The target was the cell division protein ZapA from Euryarchaeota, or possibly one domain of it. Its binding site was a mostly helical surface, where aromatic and methionine side chains lay beside charged ones.

Target sequence: MILTEFEKMVYDGLMKCENLEDCKTIVKESINMLNEFKDDENSKPYYLMTLSNLSTMLQMMSHSLSVEQFKEELNKVVEF

The binder was an antibody Fv with a heavy chain (HC) and a light chain (LC).

Starting design: VH: QITLKESGPTLVKPTQTLTLTCTVSGFSLTKYSVHWIRQPPGKALEWLGVIYPLGDENYNAAFMSRLTITKDNSKNQVVLTMNNMDPVDTATYYCARGEPFNYYFGYWGQGTLVTVSS VL: DIQMTQSPSSLSASVGDRVTITCKASQDISTAVAWYQQKPGKAPKLLIYDASILQTGVPDRFSGSGYGTDFTFTISSLQPEDIATYFCQQGYSEPLTFGQGTKLEIK

Co-folded model of the target and the binder:
């Protein structure tokens, strides 16, 4: 998964989390931020894809036993 | 109207710490990243780093041991701190607004020339 | 890091000429290229982004093309006010990197 600046920001924040609850907070705040761009013409082509990627991150957290497991699973799908 | 403006000292001595402030208007630091980019006289632009809307940062590895970028969302200010300045760090320093879904810069500050000399 | 190799380093042309500048990326960057104009003492001005999209307010004599590693910037009919240095920039990944620039002069 090649990351936009927005997604890079979210990824970097997640890598600094010490627990899953902080990670969930970051993703939920990021979804709120993303919604401020849903009507922006420069952002429209990327909005749905970015929302889908953030939703996937929430799903991965719900299936993870620890923040360490979550980070390992996330790094399997992210390309740099 | 979207604006960015760099301010700070224009002359520093070798080994001193540079602190530059980018003051922004017309957009929120909670929505857009701010990047720092410098240009040595007569040379190519060099990307220094970014501070994201959520407050996390990323730095160019060539500079990361000496750089800190911070911000104050309520004051519309982004601050660059660069330690241990050397004459080769003489450059015009710019701040620029990032975009969430691509990496190009439509909005730049006017730039400030920082000279590092004994 | 992705290197952007720009050519030529300088160019002299007459008013009305077609001017072409190229950038080569050290890896496939899809269309993630921007082109800037910089006049002495001024900040860069964005002209083209995503390889071929003209920034709002930029005259249509400026254009860009390319995909992958090879990118071209064109001024279709050079004007006196186009005297400047032109830079490419990759927008594919951090750290963001810039070409060395092409200094354009009018004969």
């Amino acid at each position: 998964m090649i990351l936009t600046e927005f997604e890079k920001m979210v990824y970097d924040g997640l890598m600094k989390c010490e627990n899953l609850e902080d990670c969930k907070t970051i993703v939920k705040e990021s979804i709120n931020m993303l919604n401020e761009f849903k009507d922006d013409e420069n952002s429209k082509p990327y909005y749905l894809m970015t929302l889908s990627n953030l939703s996937t991150m929430l799903q991965m957290m719900s299936h993870s036993l620890s923040v360490e497991q979550f980070k390992e699973e996330l790094n399997k799908v992210v390309e740099f | 109207q979207i604006t960015l403006k760099e301010s700070g000292p224009t002359l520093v001595k070798p080994t001193q710490t540079l602190t530059l402030t980018c003051t922004v208007s017309g957009f929120s630091l909670t929505k857009y990243s701010v990047h720092w980019i410098r240009q040595p006289p007569g040379k190519a632009l060099e990307w220094l780093g970014v501070i994201y809307p959520l407050g996390d940062e990323n730095y160019n590895a060539a500079f990361m041991s000496r750089l800190t970028i911070t911000k104050d969302n309520s004051k519309n200010q982004v601050v660059l701190t660069m330690n241990n300045m050397d004459p080769v760090d003489t450059a015009t320093y710019y701040c620029a607004r990032g975009e969430p879904f691509n990496y190009y810069f439509g909005y730049w500050g006017q730039g400030t020339l920082v000279t590092v000399s004994s | 890091d992705i290197q952007m190799t720009q050519s030529p380093s300088s160019l002299s042309a007459s008013v009305g000429d077609r001017v072409t500048i190229t950038c080569k990326a050290s890896q496939d960057i899809s269309t993630a290229v921007a082109w800037y104009q910089q006049k002495p003492g001024k900040a860069p001005k964005l002209l083209i982004y995503d390889a071929s999209i003209l920034q709002t307010g930029v005259p249509d004599r400026f254009s860009g093309s390319g995909y992958g590693t090879d990118f071209t910037f064109t001024i279709s009919s050079l004007q006196p006010e186009d005297i400047a240095t032109y830079f490419c920039q990759q927008g594919y990944s951090e750290p963001l990197t810039f070409g060395q620039g092409t200094k354009l002069e009018i004969k």

All structures and outcomes here were computed, so statements about binding are predictions and not measurements. Numbering runs sequentially along each chain, and binder residues carry an HC or LC label.

At the start, HC Ser33 and HC His35 hydrogen-bonded to target Glu5. The second HC loop covered target Met9 and Met33, while the third lay against target Phe6, Phe37 and their neighbours. Each mutant was built on, and compared with, the best design so far, called the working design.

The HC P100G mutant was predicted to bind far worse. HC Pro100 had rested against target Phe6 and Phe37, with main-chain hydrogen bonds to the backbone of target Glu5 and Phe6. The mutant could not be placed reliably on the target. Glycine probably removed useful nonpolar surface and loosened the loop.

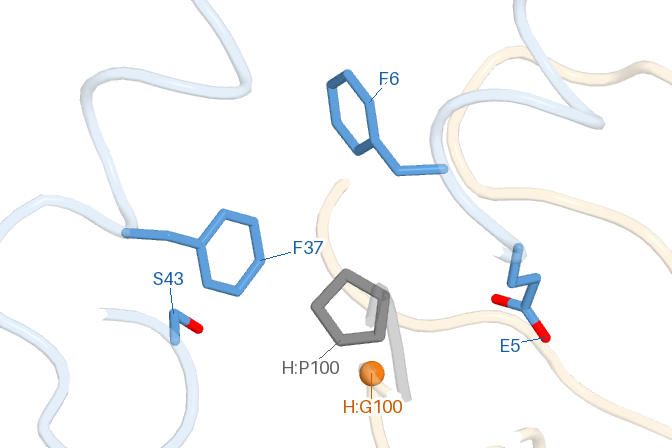
HC P100G laid onto the earlier design's pose, with the old residue gray, the new one orange, and target Glu5, Phe6, Phe37 and Ser43 blue. Each close-up shows one of several predicted models, with close polar atoms joined by dashes; the discussion ignores those that don't recur across predictions.

HC N102H was predicted to bind better and became the working design. In the third loop, HC Asn102 had made no lasting contact, whereas histidine lay against target Tyr46. Its flat ring plausibly offered the tyrosine a surface that the smaller amide could not.

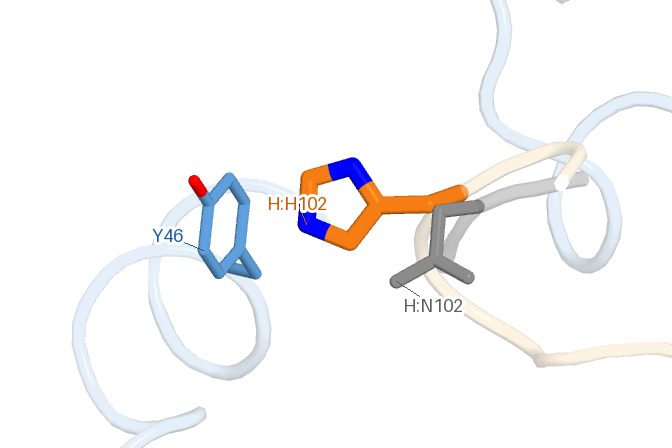
HC N102H beside target Tyr46.

With HC Y52F, the antibody was predicted to bind worse. Both rings at this second-loop position touched target Glu5 and Met9, and the mutant even added a hydrogen bond from HC Asn58 to target Asp12. The tyrosine hydroxyl seemed to matter, but the contacts did not show why.

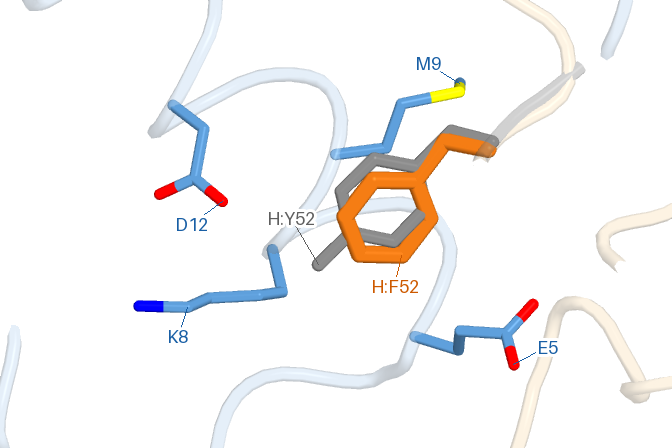
HC Y52F with target Glu5, Lys8, Met9 and Asp12.

HC Y32V was predicted to bind far worse. HC Tyr32, in the first loop, had leaned on target Phe37, and the mutant gave no trustworthy model of the complex. Valine was probably too short to replace that contact between aromatic residues.

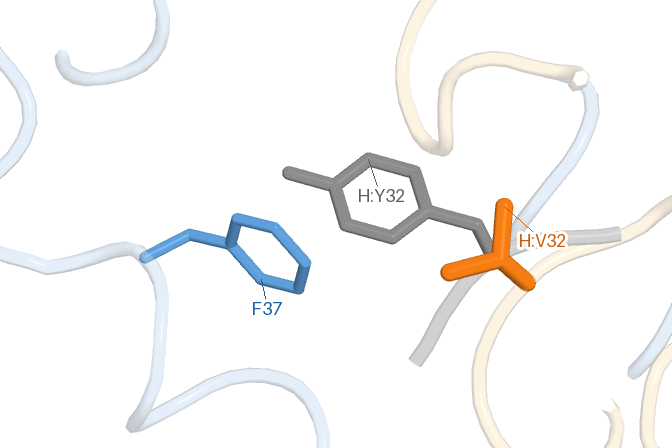
HC Y32V near target Phe37.

The mutation HC P100I gave a design predicted to bind worse. Like proline, isoleucine touched target Phe6 and Phe37, and it kept the backbone bond to Phe6. Its main chain still bonded to target Glu5, though no longer to that residue's backbone. The larger side chain may have shifted the loop.

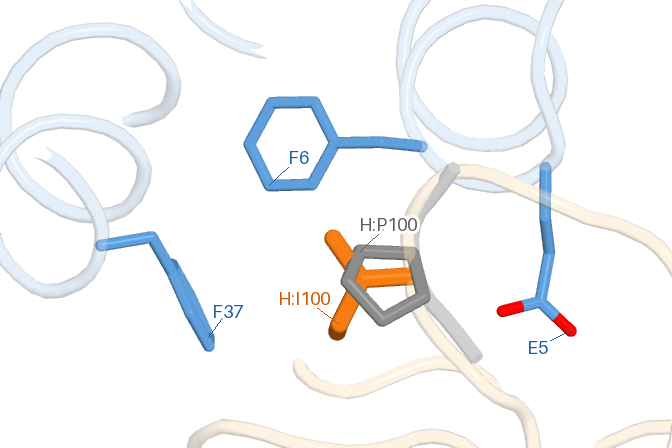
HC P100I with target Glu5, Phe6 and Phe37.

HC F101L was predicted to bind far worse. HC Phe101 had reached from the third loop in among target Leu34, Phe37, Ser43, Tyr46 and Tyr47. With leucine, the binding arrangement became uncertain. This aromatic patch apparently called for a broad ring, which a smaller nonpolar side chain could not replace.

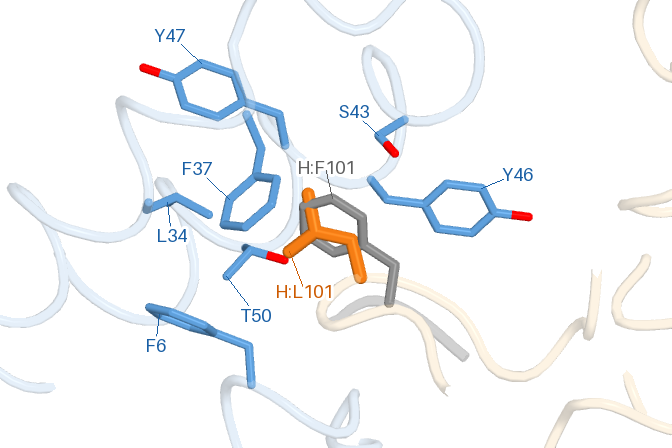
HC F101L among target Phe6, Leu34, Phe37, Ser43, Tyr46, Tyr47 and Thr50.

The antibody carrying HC P100H was predicted to bind far worse. Histidine preserved proline's backbone bonds and its contacts with target Phe6 and Phe37. However, HC Tyr32 lost target Phe37, and HC Pro53 and HC Leu54 lost target Met33. The bulky ring probably kept its own contacts at the expense of the neighbouring loops.

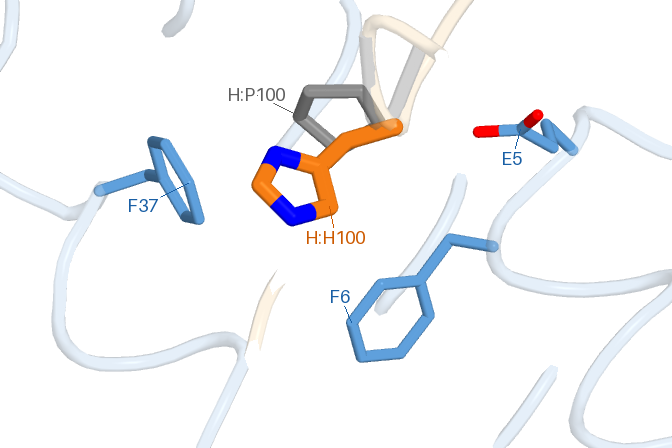
HC P100H with target Glu5, Phe6 and Phe37.

HC E57Q was predicted to bind about as well as the working design and was not kept. Neither glutamate nor glutamine at this second-loop position engaged the target consistently, which may explain why removing the charge mattered little.

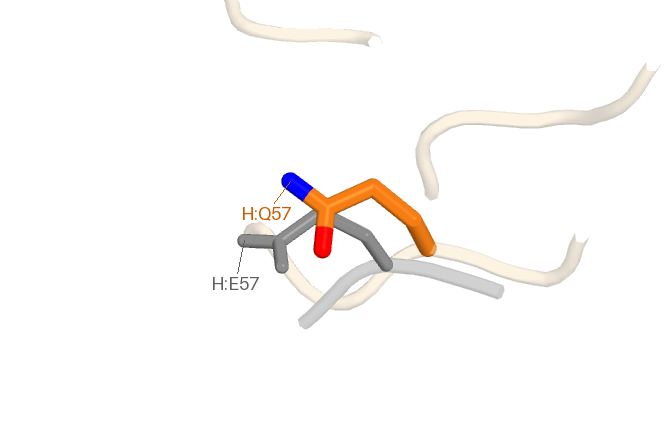
HC E57Q, with no target residue close enough to draw.

The HC S33H mutant was predicted to bind far worse. The small hydroxyl of HC Ser33 had hydrogen-bonded to target Glu5, and no dependable complex emerged with histidine. Histidine can also donate a hydrogen bond, but its ring probably did not fit the available space.

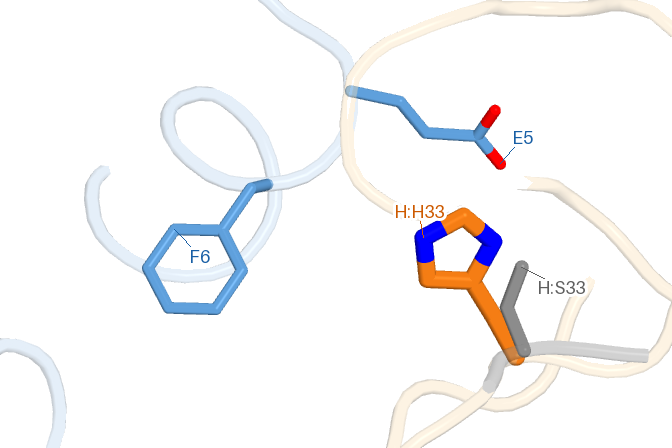
HC S33H near target Glu5 and Phe6.

HC D56N was predicted to bind far better and joined HC N102H in the working design. HC Asp56, in the second loop, had formed a salt bridge with target Lys16. Asparagine instead hydrogen-bonded to the backbone of target Met9, while HC Pro53 lost contact with target Met33. An amide can donate a hydrogen bond where a carboxylate cannot, and removing the charge may also have eased repulsion from target Asp12. Together, these effects could have outweighed the salt bridge.

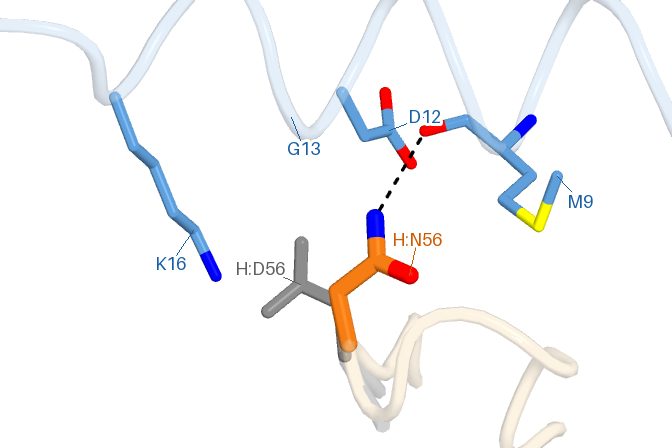
HC D56N with target Met9, Asp12, Gly13 and Lys16.

With HC Y52M, the design was predicted to bind far worse. Methionine kept tyrosine's contact with target Met9 but lost target Glu5. HC Asn56 exchanged its bond to the target Met9 backbone for simple contact with that residue and a hydrogen bond to target Asp12. HC Phe101 also reached target Thr50, and LC Glu94 no longer sat near the like charge of target Asp12, but these changes did not compensate. Tyrosine may have both covered target Glu5 and helped position its own loop.

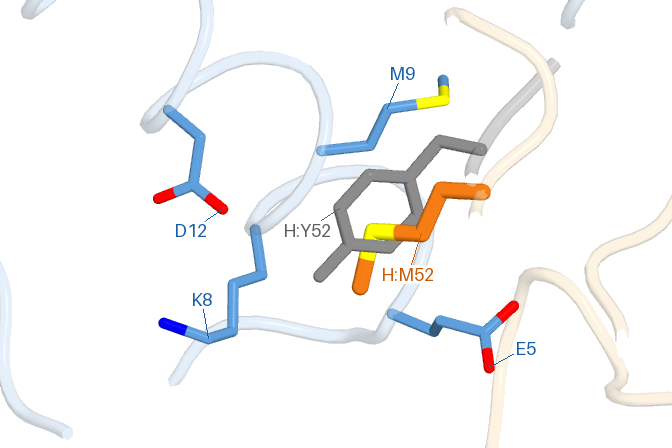
HC Y52M with target Glu5, Lys8, Met9 and Asp12.

LC A32L was predicted to bind better and was carried into the working design. LC Ala32, in the first LC loop, had lacked a stable partner, while the longer leucine reached target Ile2, a natural nonpolar match. LC Tyr92 and LC Ser93 also gained contact with target Phe80, and LC Glu94 formed a salt bridge with target Lys8. The benefit may therefore have come from closer engagement of the LC as a whole.

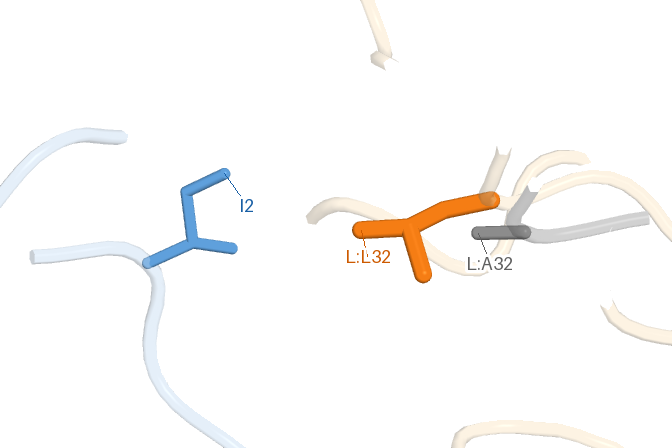
LC A32L beside target Ile2.

The mutation HC E99R yielded an antibody predicted to bind worse. Both side chains at this third-loop position only grazed target Glu5. A positive charge near a glutamate might have looked attractive, but no salt bridge formed, and the contacts left the decline unexplained.

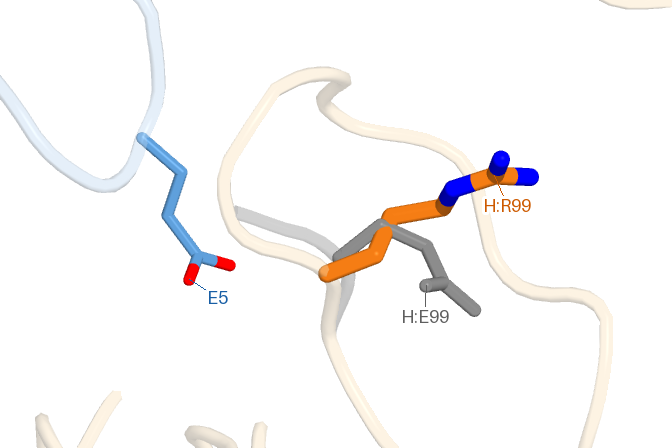
HC E99R near target Glu5.

HC P100V was predicted to bind about equally well, so proline stayed. Valine retained the contacts with target Phe6 and Phe37 and made the same hydrogen bonds as isoleucine had. The altered bond to target Glu5 was thus unlikely to explain isoleucine's result alone. Size fitted the series better, since valine is close to proline in bulk, glycine is smaller, and isoleucine and histidine are larger.

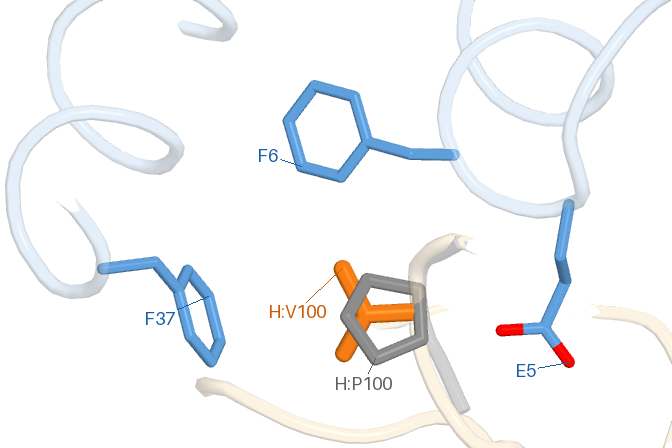
HC P100V with target Glu5, Phe6 and Phe37.

HC F101L, tried again on the updated working design, was predicted to bind far worse. Leucine touched target Ser43 and Tyr47 but lost target Leu34, Phe37 and Tyr46, supporting the idea that it underfilled the patch. HC Lys31 traded target Phe37 for a salt bridge with target Glu36, and LC Glu94 lost its bridge to target Lys8. New hydrogen bonds from HC His102 to target Ser43 and from LC Asp50 to target Tyr46 did not make up the difference.

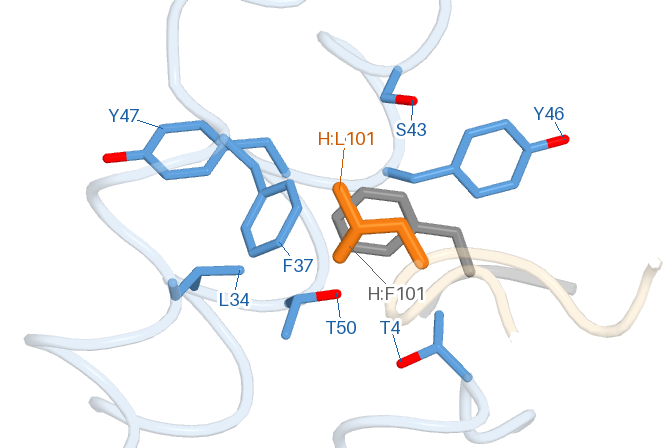
HC F101L among target Thr4, Leu34, Phe37, Ser43, Tyr46, Tyr47 and Thr50.

The HC P53Q mutant was predicted to bind much like the working design and was set aside. Glutamine kept proline's contact with target Met9 and added target Met33. Evidently an extra contact did not guarantee a predicted gain.

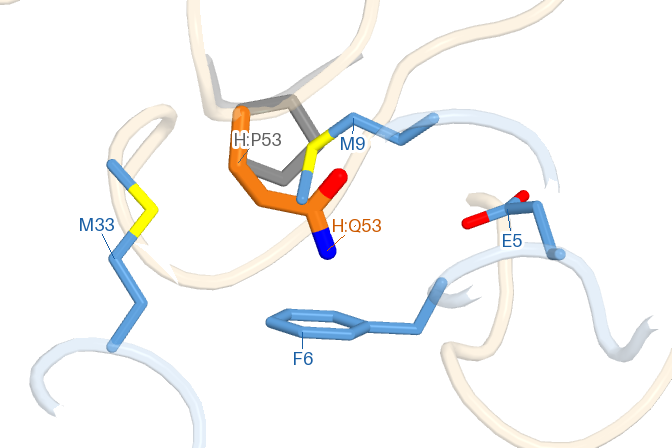
HC P53Q with target Glu5, Phe6, Met9 and Met33.

HC Y32I was predicted to bind worse. Tyrosine had touched target Phe37, whereas isoleucine held no steady contact. HC Lys31 also left target Phe37 and formed a salt bridge with target Glu36. As with valine, a branched aliphatic side chain seemed unable to match the ring's reach.

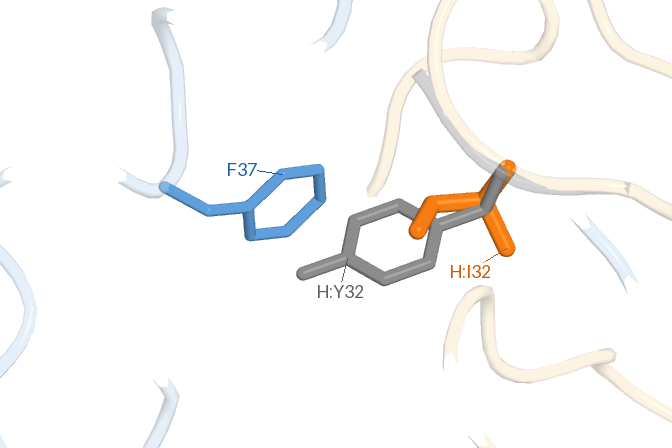
HC Y32I near target Phe37.

The best design overall combined HC D56N/N102H with LC A32L. It was predicted to bind far better than the start, and its interface was modelled with confidence.

Final design: VH: QITLKESGPTLVKPTQTLTLTCTVSGFSLTKYSVHWIRQPPGKALEWLGVIYPLGNENYNAAFMSRLTITKDNSKNQVVLTMNNMDPVDTATYYCARGEPFHYYFGYWGQGTLVTVSS VL: DIQMTQSPSSLSASVGDRVTITCKASQDISTLVAWYQQKPGKAPKLLIYDASILQTGVPDRFSGSGYGTDFTFTISSLQPEDIATYFCQQGYSEPLTFGQGTKLEIK

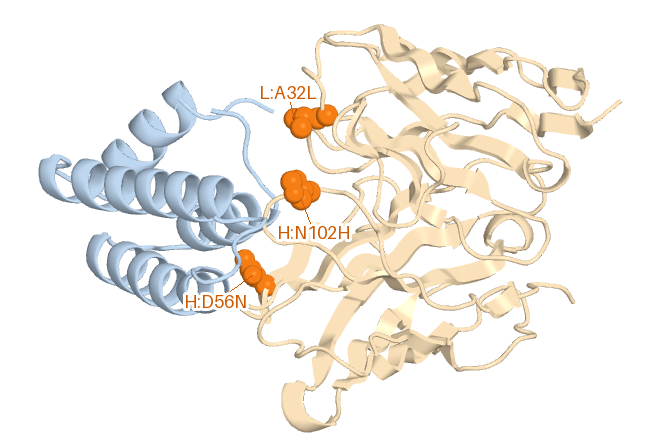
The final complex, with the target pale blue, the binder pale orange, and the side chains of HC D56N/N102H and LC A32L as orange spheres.

Against the target's aromatic patch, the predictions favored rings: HC Phe101 at its centre, HC Tyr32 on target Phe37, and HC His102 on target Tyr46. At HC position 100 they favored compact proline or valine, with the main chain bonded to target Glu5 and Phe6. Around target Glu5 and Met9, they preferred small, polar HC Ser33, tyrosine at HC position 52, and a neutral amide at HC position 56. Leucine at LC position 32 extended the interface to target Ile2.

HC positions 53 and 57 tolerated glutamine without benefit. The predictions argued against replacing the interface rings with aliphatic side chains, removing the hydroxyl of HC Tyr52, crowding HC position 33, placing arginine at HC position 99, and putting glycine or a bulky residue at HC position 100.